Biochemist: Which surface of the target does this nanobody cover? The target is an RNA-binding protein from a Betaproteobacteria bacterium, possibly just one domain of it.

Target sequence: MIKLDLAHLSREDLENAVMERCSQFGSVSQVVIVQDSANYTFALAAVEMSTAAEKMAVLRNLGDSLVDDTVVIRIEQQ

Starting nanobody: DVQLVESGGGLVQPGGSLRLSCAASESIAGFKIMAWYRQGPGEQRELVAVIISDGVAFYADSVKGRFTISRDNAKNMVYLLMSNLRPEDTAVYYCNRRRYAPWGQGTQVTVSS

Predicted structure:
């Protein structure tokens, strides 16, 4: 889980912040913010790492869940 | 790096439908996340739809219920089926799998009465 300023950060800013946090565990192939904005104070980031070992490290340290074997990180409003 | 080429855009009337295609230069089976983006005149590029592997899809609120993303790993294709099109869907549409990879030329969709 990551806390960010969802009210003021753009999608690109959120992706950059998630990218930076995940890069501590390896090479990040893709980050996409998937947000249900209507009724929530949080967002979700789908993250793809270059290797399975890196993926598991991200899941263990930052991850919220696996969706179709892809790490999803919950972003909460700071 | 993989090359992605968008096609299938055009001029349609409001309420019309289009299917966009994204052809990859090599296998996409190893790419978990594929996405469609769009950029309207004078606007920032925005996410439209994401597909994770060949199962789970996410959509921007503005297109939910009207657009469907899909992929065909055997053909190295990603698709965006757009229905009930509106003038505000007018944009250049791009597919992408890697955040820092160069964007393609995109495909223009124009919805106008």
């Amino acid at each position: 889980m990551i806390k960010l300023d969802l009210a003021h950060l753009s999608r690109e800013d959120l992706e950059n912040a998630v990218m930076e946090r995940c890069s501590q565990f390896g090479s990040v192939s893709q980050v996409v913010i998937v947000q249900d904005s209507a009724n929530y104070t949080f967002a979700l980031a789908a993250v793809e790492m270059s290797t399975a070992a890196e993926k598991m490290a991200v899941l263990r340290n930052l991850g919220d869940s696996l969706v179709d074997d892809t790490v999803v990180i919950r972003i909460e409003q700071q | 790096d993989v090359q992605l080429v968008e096609s299938g855009g055009g001029l349609v009337q409001p309420g019309g439908s289009l299917r966009l295609s994204c052809a990859a230069s090599e296998s996409i089976a190893g790419f978990k996340i594929m996405a469609w983006y769009r950029q309207g005149p004078g606007e920032q590029r925005e996410l439209v739809a994401v597909i994770i592997s060949d199962g789970v899809a996410f959509y921007a609120d503005s297109v939910k219920g009207r657009f469907t993303i899909s992929r065909d790993n055997a053909k190295n294709m990603v698709y965006l089926l757009m229905s009930n099109l509106r003038p505000e869907d007018t944009a250049v549409y791009y597919c992408n799998r890697r955040r820092y990879a160069p964007w393609g030329q995109g495909t223009q969709v124009t919805v106008s009465s």

Structural biologist: It covers a face of strands, the loop around target D68, and a helix carrying E15, N16 and M19. Exposed valines lie among acidic side chains. Every structure and binding outcome here is computed by a model that predicts structures and judges their interfaces, with nothing measured. Numbering runs sequentially along each chain, without an antibody scheme.

Biochemist: All mutations are in the binder, and each trial is compared with the baseline, the best design so far. What do S53->R and G55->L do in CDR2?

Structural biologist: Predicted affinity is lower. S53 rests against target D68 and G55 grazes it, but the variant cannot be placed reliably. Arginine complements the acid's charge, yet may be too bulky here.

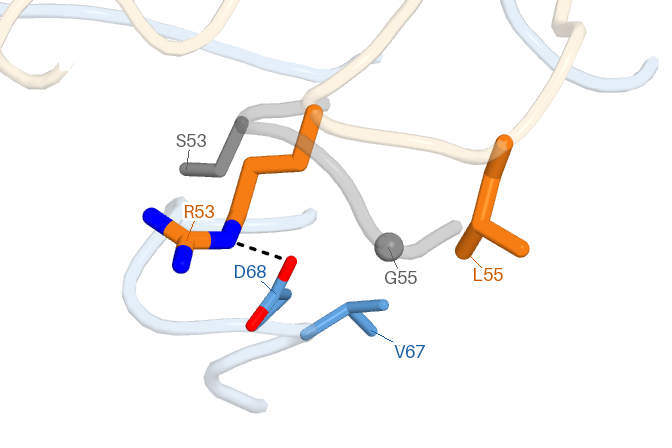
S53->R and G55->L near target V67 and D68, with old side chains gray, new ones orange and target residues blue. Dashes in these pictures mark polar contacts in a single prediction; some don't hold up in repeat predictions, and the text doesn't count them.

Biochemist: How about I52->L with V56->T, also in CDR2?

Structural biologist: The pair is predicted to be neutral. L52 keeps isoleucine's contact with target T70 and adds V67, while the more polar T56 largely lets go of V67. Binder N96 gains a hydrogen bond to target Q30, and binder I33 loses its backbone bond to target E48. These changes may cancel.

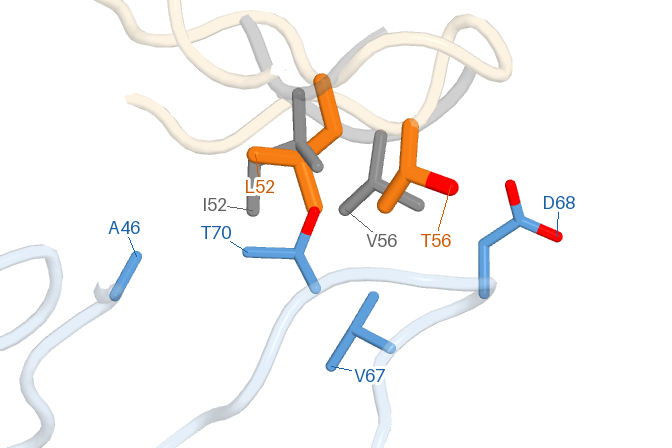
I52->L and V56->T with target A46, V67, D68 and T70.

Biochemist: And F31->Y in CDR1 with G55->L?

Structural biologist: Predicted affinity is about the same. Either ring only brushes target E48, and L55 finds no lasting partner. Since leucine is tolerated here, S53->R is the likelier cause of the first trial's loss.

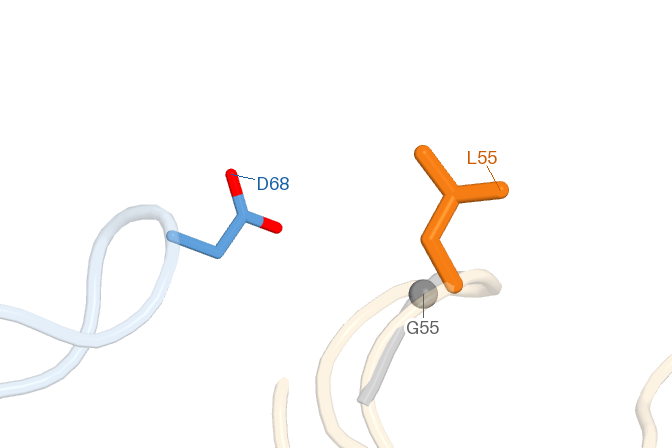
G55->L beside target D68.

Biochemist: What about I33->L in CDR1 and R98->H in CDR3?

Structural biologist: They are predicted to diminish binding sharply, and the pose becomes uncertain. Binder I33 nestles among target Q30, A46, V47, E48 and T70, whereas R98 only skims S29 and Q30. I suspect leucine's different branching fits that hollow poorly.

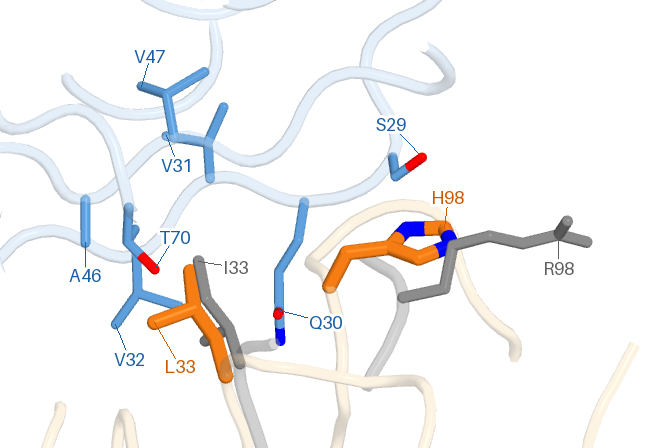
I33->L and R98->H with target S29 to V32, A46, V47 and T70.

Biochemist: What happens with F58->V in CDR2 and Y100->I in CDR3?

Structural biologist: Predicted affinity is far lower, with no dependable pose. F58 covers target V34, while Y100 lies against M19 and hydrogen-bonds to N16. Valine may be too short to reach, and isoleucine lacks the hydroxyl, so either could matter.

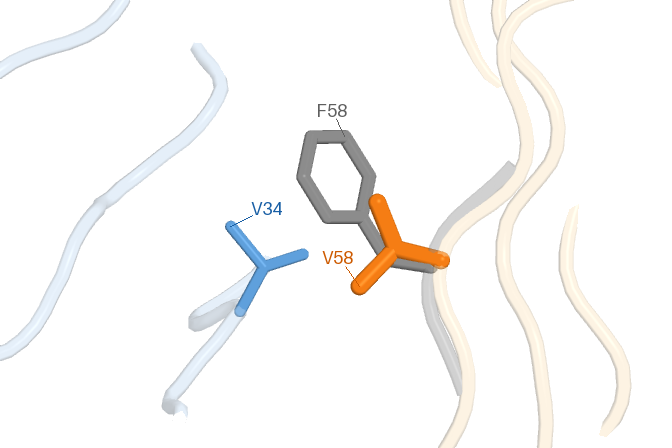
F58->V near target V34, with the variant laid onto the earlier design's pose.

Biochemist: And I33->V with D54->Q?

Structural biologist: This variant is less likely to bind, by the model, and its placement is unsure. Glutamine removes a negative charge near target D68, which ought to help, but valine may underfill the hollow that binder I33 occupies.

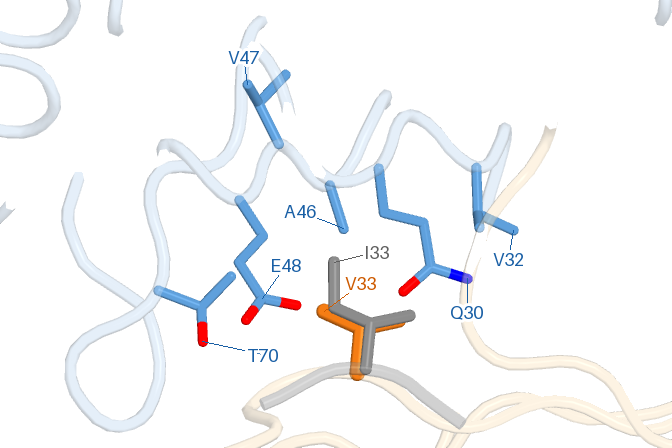
I33->V among target Q30, V32, A46, V47, E48 and T70.

Biochemist: How do K32->N and I33->H fare?

Structural biologist: They are predicted to be strongly deleterious, leaving the pose unresolved. Asparagine cannot reproduce binder K32's salt bridge with target D69, and histidine brings a flat, polar ring to a site that seems suited to an aliphatic chain.

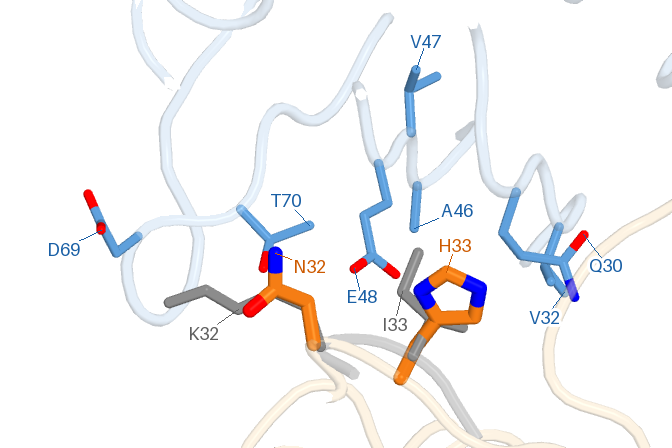
K32->N and I33->H near target Q30, A46, E48, D69 and T70, with the variant laid onto the earlier design's pose.

Biochemist: What about K32->G with D54->L?

Structural biologist: Predicted affinity is higher, and this becomes the baseline. G32 gives up the salt bridge to target D69 but keeps the backbone hydrogen bond to E48. L54 replaces an acid near target D68 and makes a backbone bond to it. Binder I52 now touches target V67 and D68, and S53 hydrogen-bonds to T70. Relieving charge repulsion plausibly lets CDR2 settle closer, though glycine may also contribute.

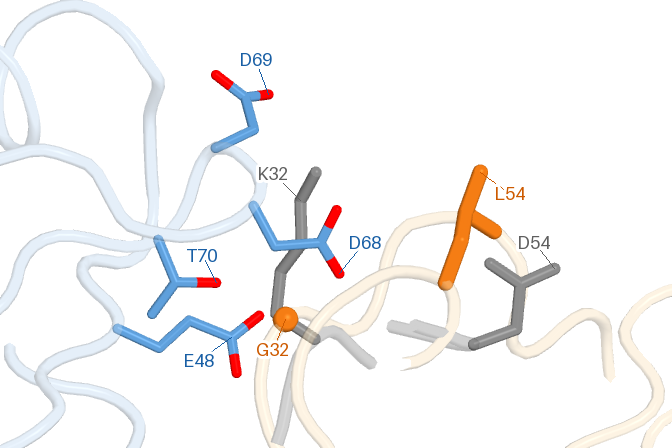
K32->G and D54->L with target E48, D68, D69 and T70.

Biochemist: On that baseline, what do I33->V and S53->A do?

Structural biologist: The design is much less likely to bind, by the model, with no clear pose. Alanine removes the hydroxyl from a serine that hydrogen-bonds to target T70 and the backbone of D68, while valine again shortens the side chain in the hollow.

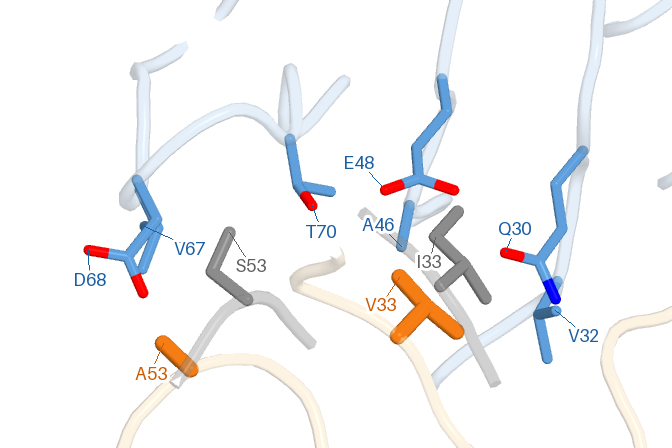
I33->V and S53->A with target Q30, A46, E48, D68 and T70.

Biochemist: And V50->F with V56->W, both in CDR2?

Structural biologist: Predicted affinity is much lower. Binder V50 sits against target V34, and V56 against D68. The variant has no trustworthy placement, perhaps because large rings hold the surfaces apart.

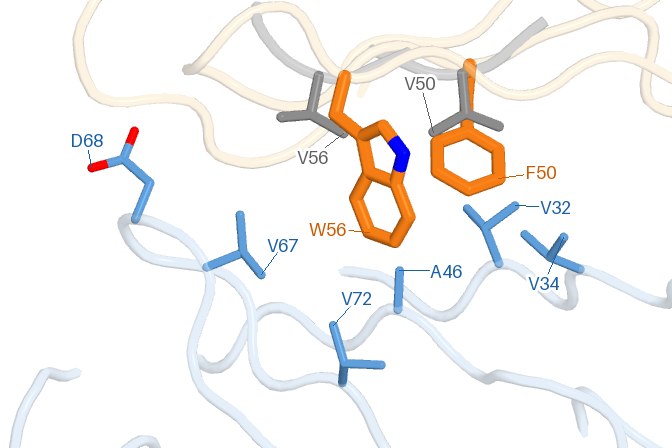
V50->F and V56->W near target V32, V34, V67 and D68.

Biochemist: What comes of I33->Y and V50->M?

Structural biologist: They are predicted to diminish binding greatly, and the model cannot settle on a pose. Tyrosine probably overfills the hollow by target A46, and methionine is longer than the valine facing target V34.

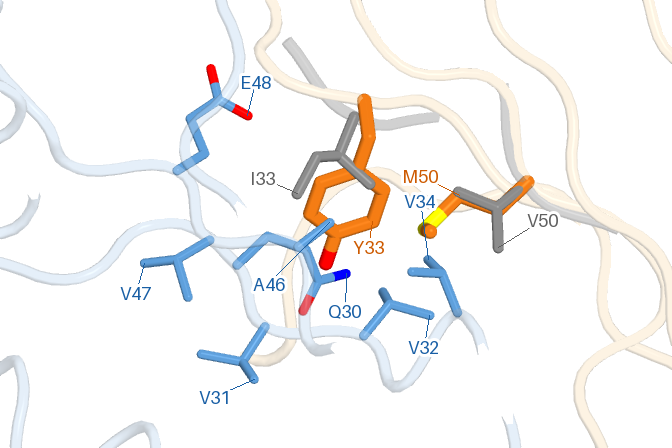
I33->Y and V50->M near target Q30, V34, A46 and E48, with the variant laid onto the earlier design's pose.

Biochemist: How about S53->N and Y100->H?

Structural biologist: The pair is predicted to be deleterious. N53 loses serine's hydrogen bonds and only brushes target D68, so polarity alone seems insufficient. H100 largely leaves target M19, and binder R97 loses its salt bridge with target E48.

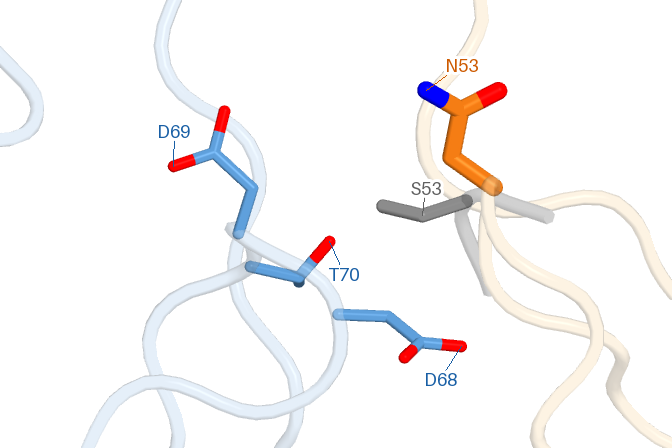
S53->N beside target D68, D69 and T70.

Biochemist: And I33->V with G55->P?

Structural biologist: Predicted affinity is far lower. Binder V33 keeps its backbone bond to target E48, but otherwise holds only T70. Proline, which has no amide hydrogen, loses glycine's backbone bond to target D68, and S53's hydrogen bonds vanish too. Both CDR1 and CDR2 appear to loosen.

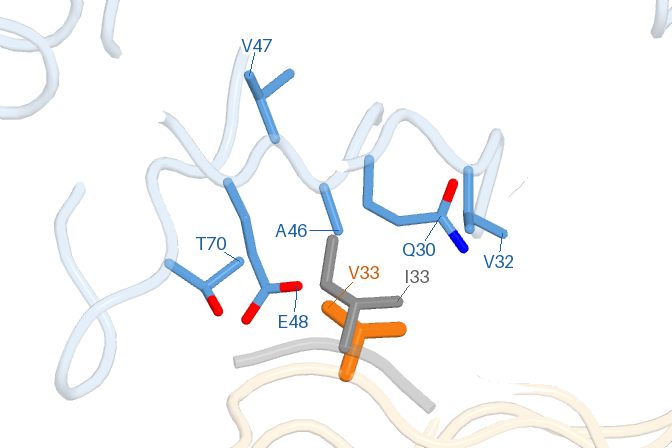
I33->V with target Q30, V32, A46, V47, E48 and T70.

Biochemist: What do V56->L and R98->P do?

Structural biologist: They are predicted to be highly deleterious, with the pose in doubt. Leucine could crowd target D68, where V56 rests. R98 makes little contact, but proline could distort CDR3 beside the target's strand.

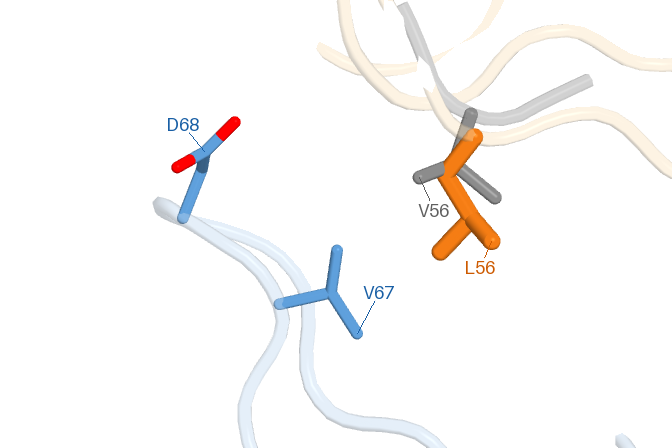
V56->L near target V67 and D68.

Biochemist: What about S53->Y with F58->V?

Structural biologist: By the model, this variant is far less likely to bind, and it has no reliable placement. Tyrosine probably cannot fit serine's niche at target D68 and T70, and valine may leave target V34 uncovered.

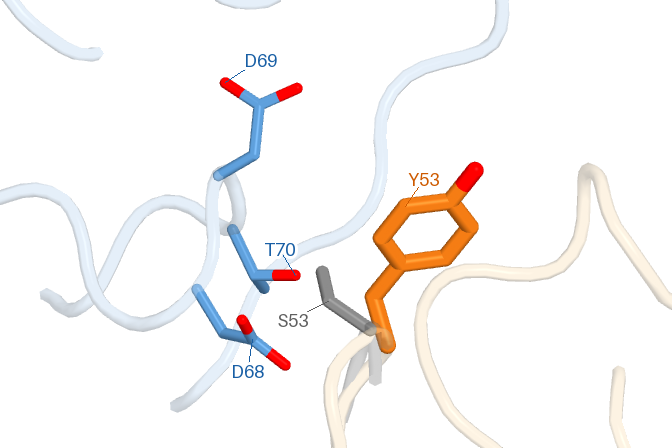
S53->Y beside target D68, D69 and T70.

Biochemist: And F31->I with I52->L?

Structural biologist: They are predicted to boost binding, and both carry forward. I31 still only grazes target E48, and L52 meets the same V67, D68 and T70 as before. Binder S53 trades its bond to target T70 for a backbone bond to D68, while R97 and R99 lose links to target E48 and Q30, respectively. The contacts don't explain the gain.

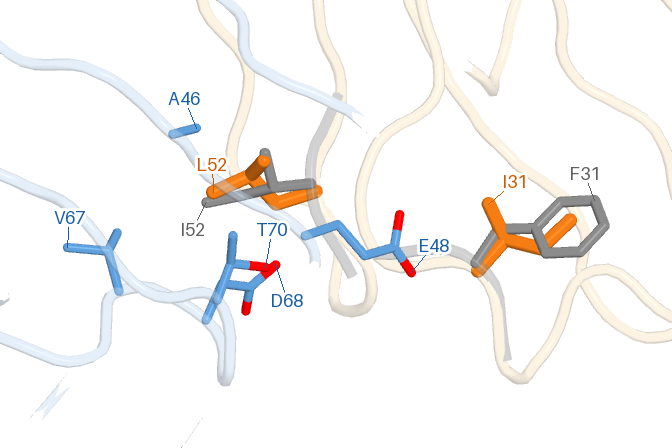
F31->I and I52->L with target A46, E48, V67, D68 and T70.

Biochemist: How do V56->T and Y100->N fare?

Structural biologist: Predicted affinity is higher, so both join the baseline. T56 keeps valine's backbone bond to target D68, adds a side-chain hydrogen bond to it and touches V67. N100 mostly releases target M19, and S53 loses its recently gained backbone bond. Threonine offers a hydroxyl in a valine-like shape. It made no such bond in the second trial, perhaps because binder D54 kept the loop away.

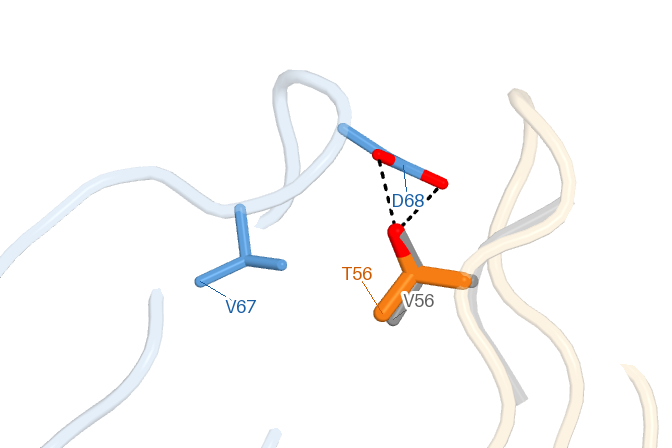
V56->T beside target V67 and D68.

Biochemist: What about V50->I with R98->K?

Structural biologist: Predicted affinity is essentially unchanged, so the baseline stays. I50 keeps target V34 and adds V32, which binder I33 also gains and framework L47 loses. K98, like arginine, only skims target S29 and Q30.

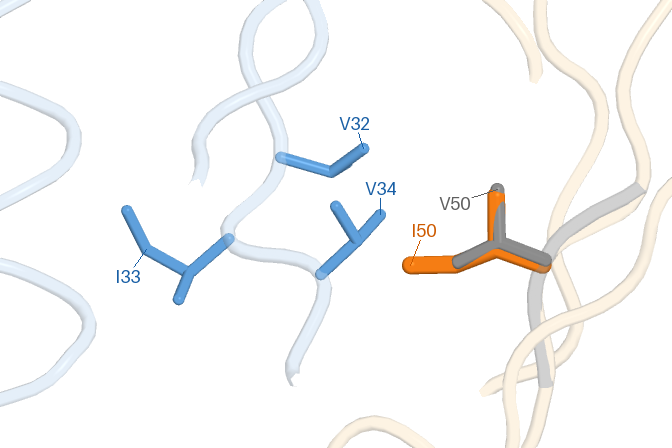
V50->I with target V32, I33 and V34.

Biochemist: Which design is best overall?

Structural biologist: The one carrying F31->I, K32->G, I52->L, D54->L, V56->T and Y100->N. Its predicted affinity is far higher than at the start, and its modelled interface is confident.

Final nanobody: DVQLVESGGGLVQPGGSLRLSCAASESIAGIGIMAWYRQGPGEQRELVAVILSLGTAFYADSVKGRFTISRDNAKNMVYLLMSNLRPEDTAVYYCNRRRNAPWGQGTQVTVSS

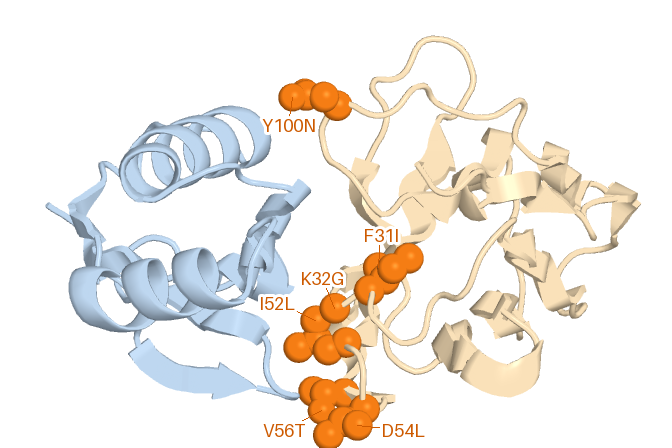
The final complex, with the target pale blue, the binder pale orange and side chains that differ from the start as orange spheres.

Biochemist: So what does this target want from a binder?

Structural biologist: The predictions favor hydrophobic cover over its strands: binder I33 in the hollow by target A46, L47 on target V32, and valine or isoleucine at 50 with F58 on target V34. Around target D68, they favor an uncharged CDR2, with L52 making close contact, small hydroxyl side chains at 53 and 56, and the backbone of 54 to 56 supplying hydrogen bonds. Binder G32 holds target E48 through its backbone, N96 bonds to target Q30, and R99 meets the helix at E15, N16 and M19. Positions 31 and 100 seem more forgiving.

Mutations came in pairs, so individual blame is inferred. Still, the predictions argue against replacing binder I33 or S53, shrinking F58, an acid at 54, bulky side chains at 50 or 56, and proline at 55 or 98.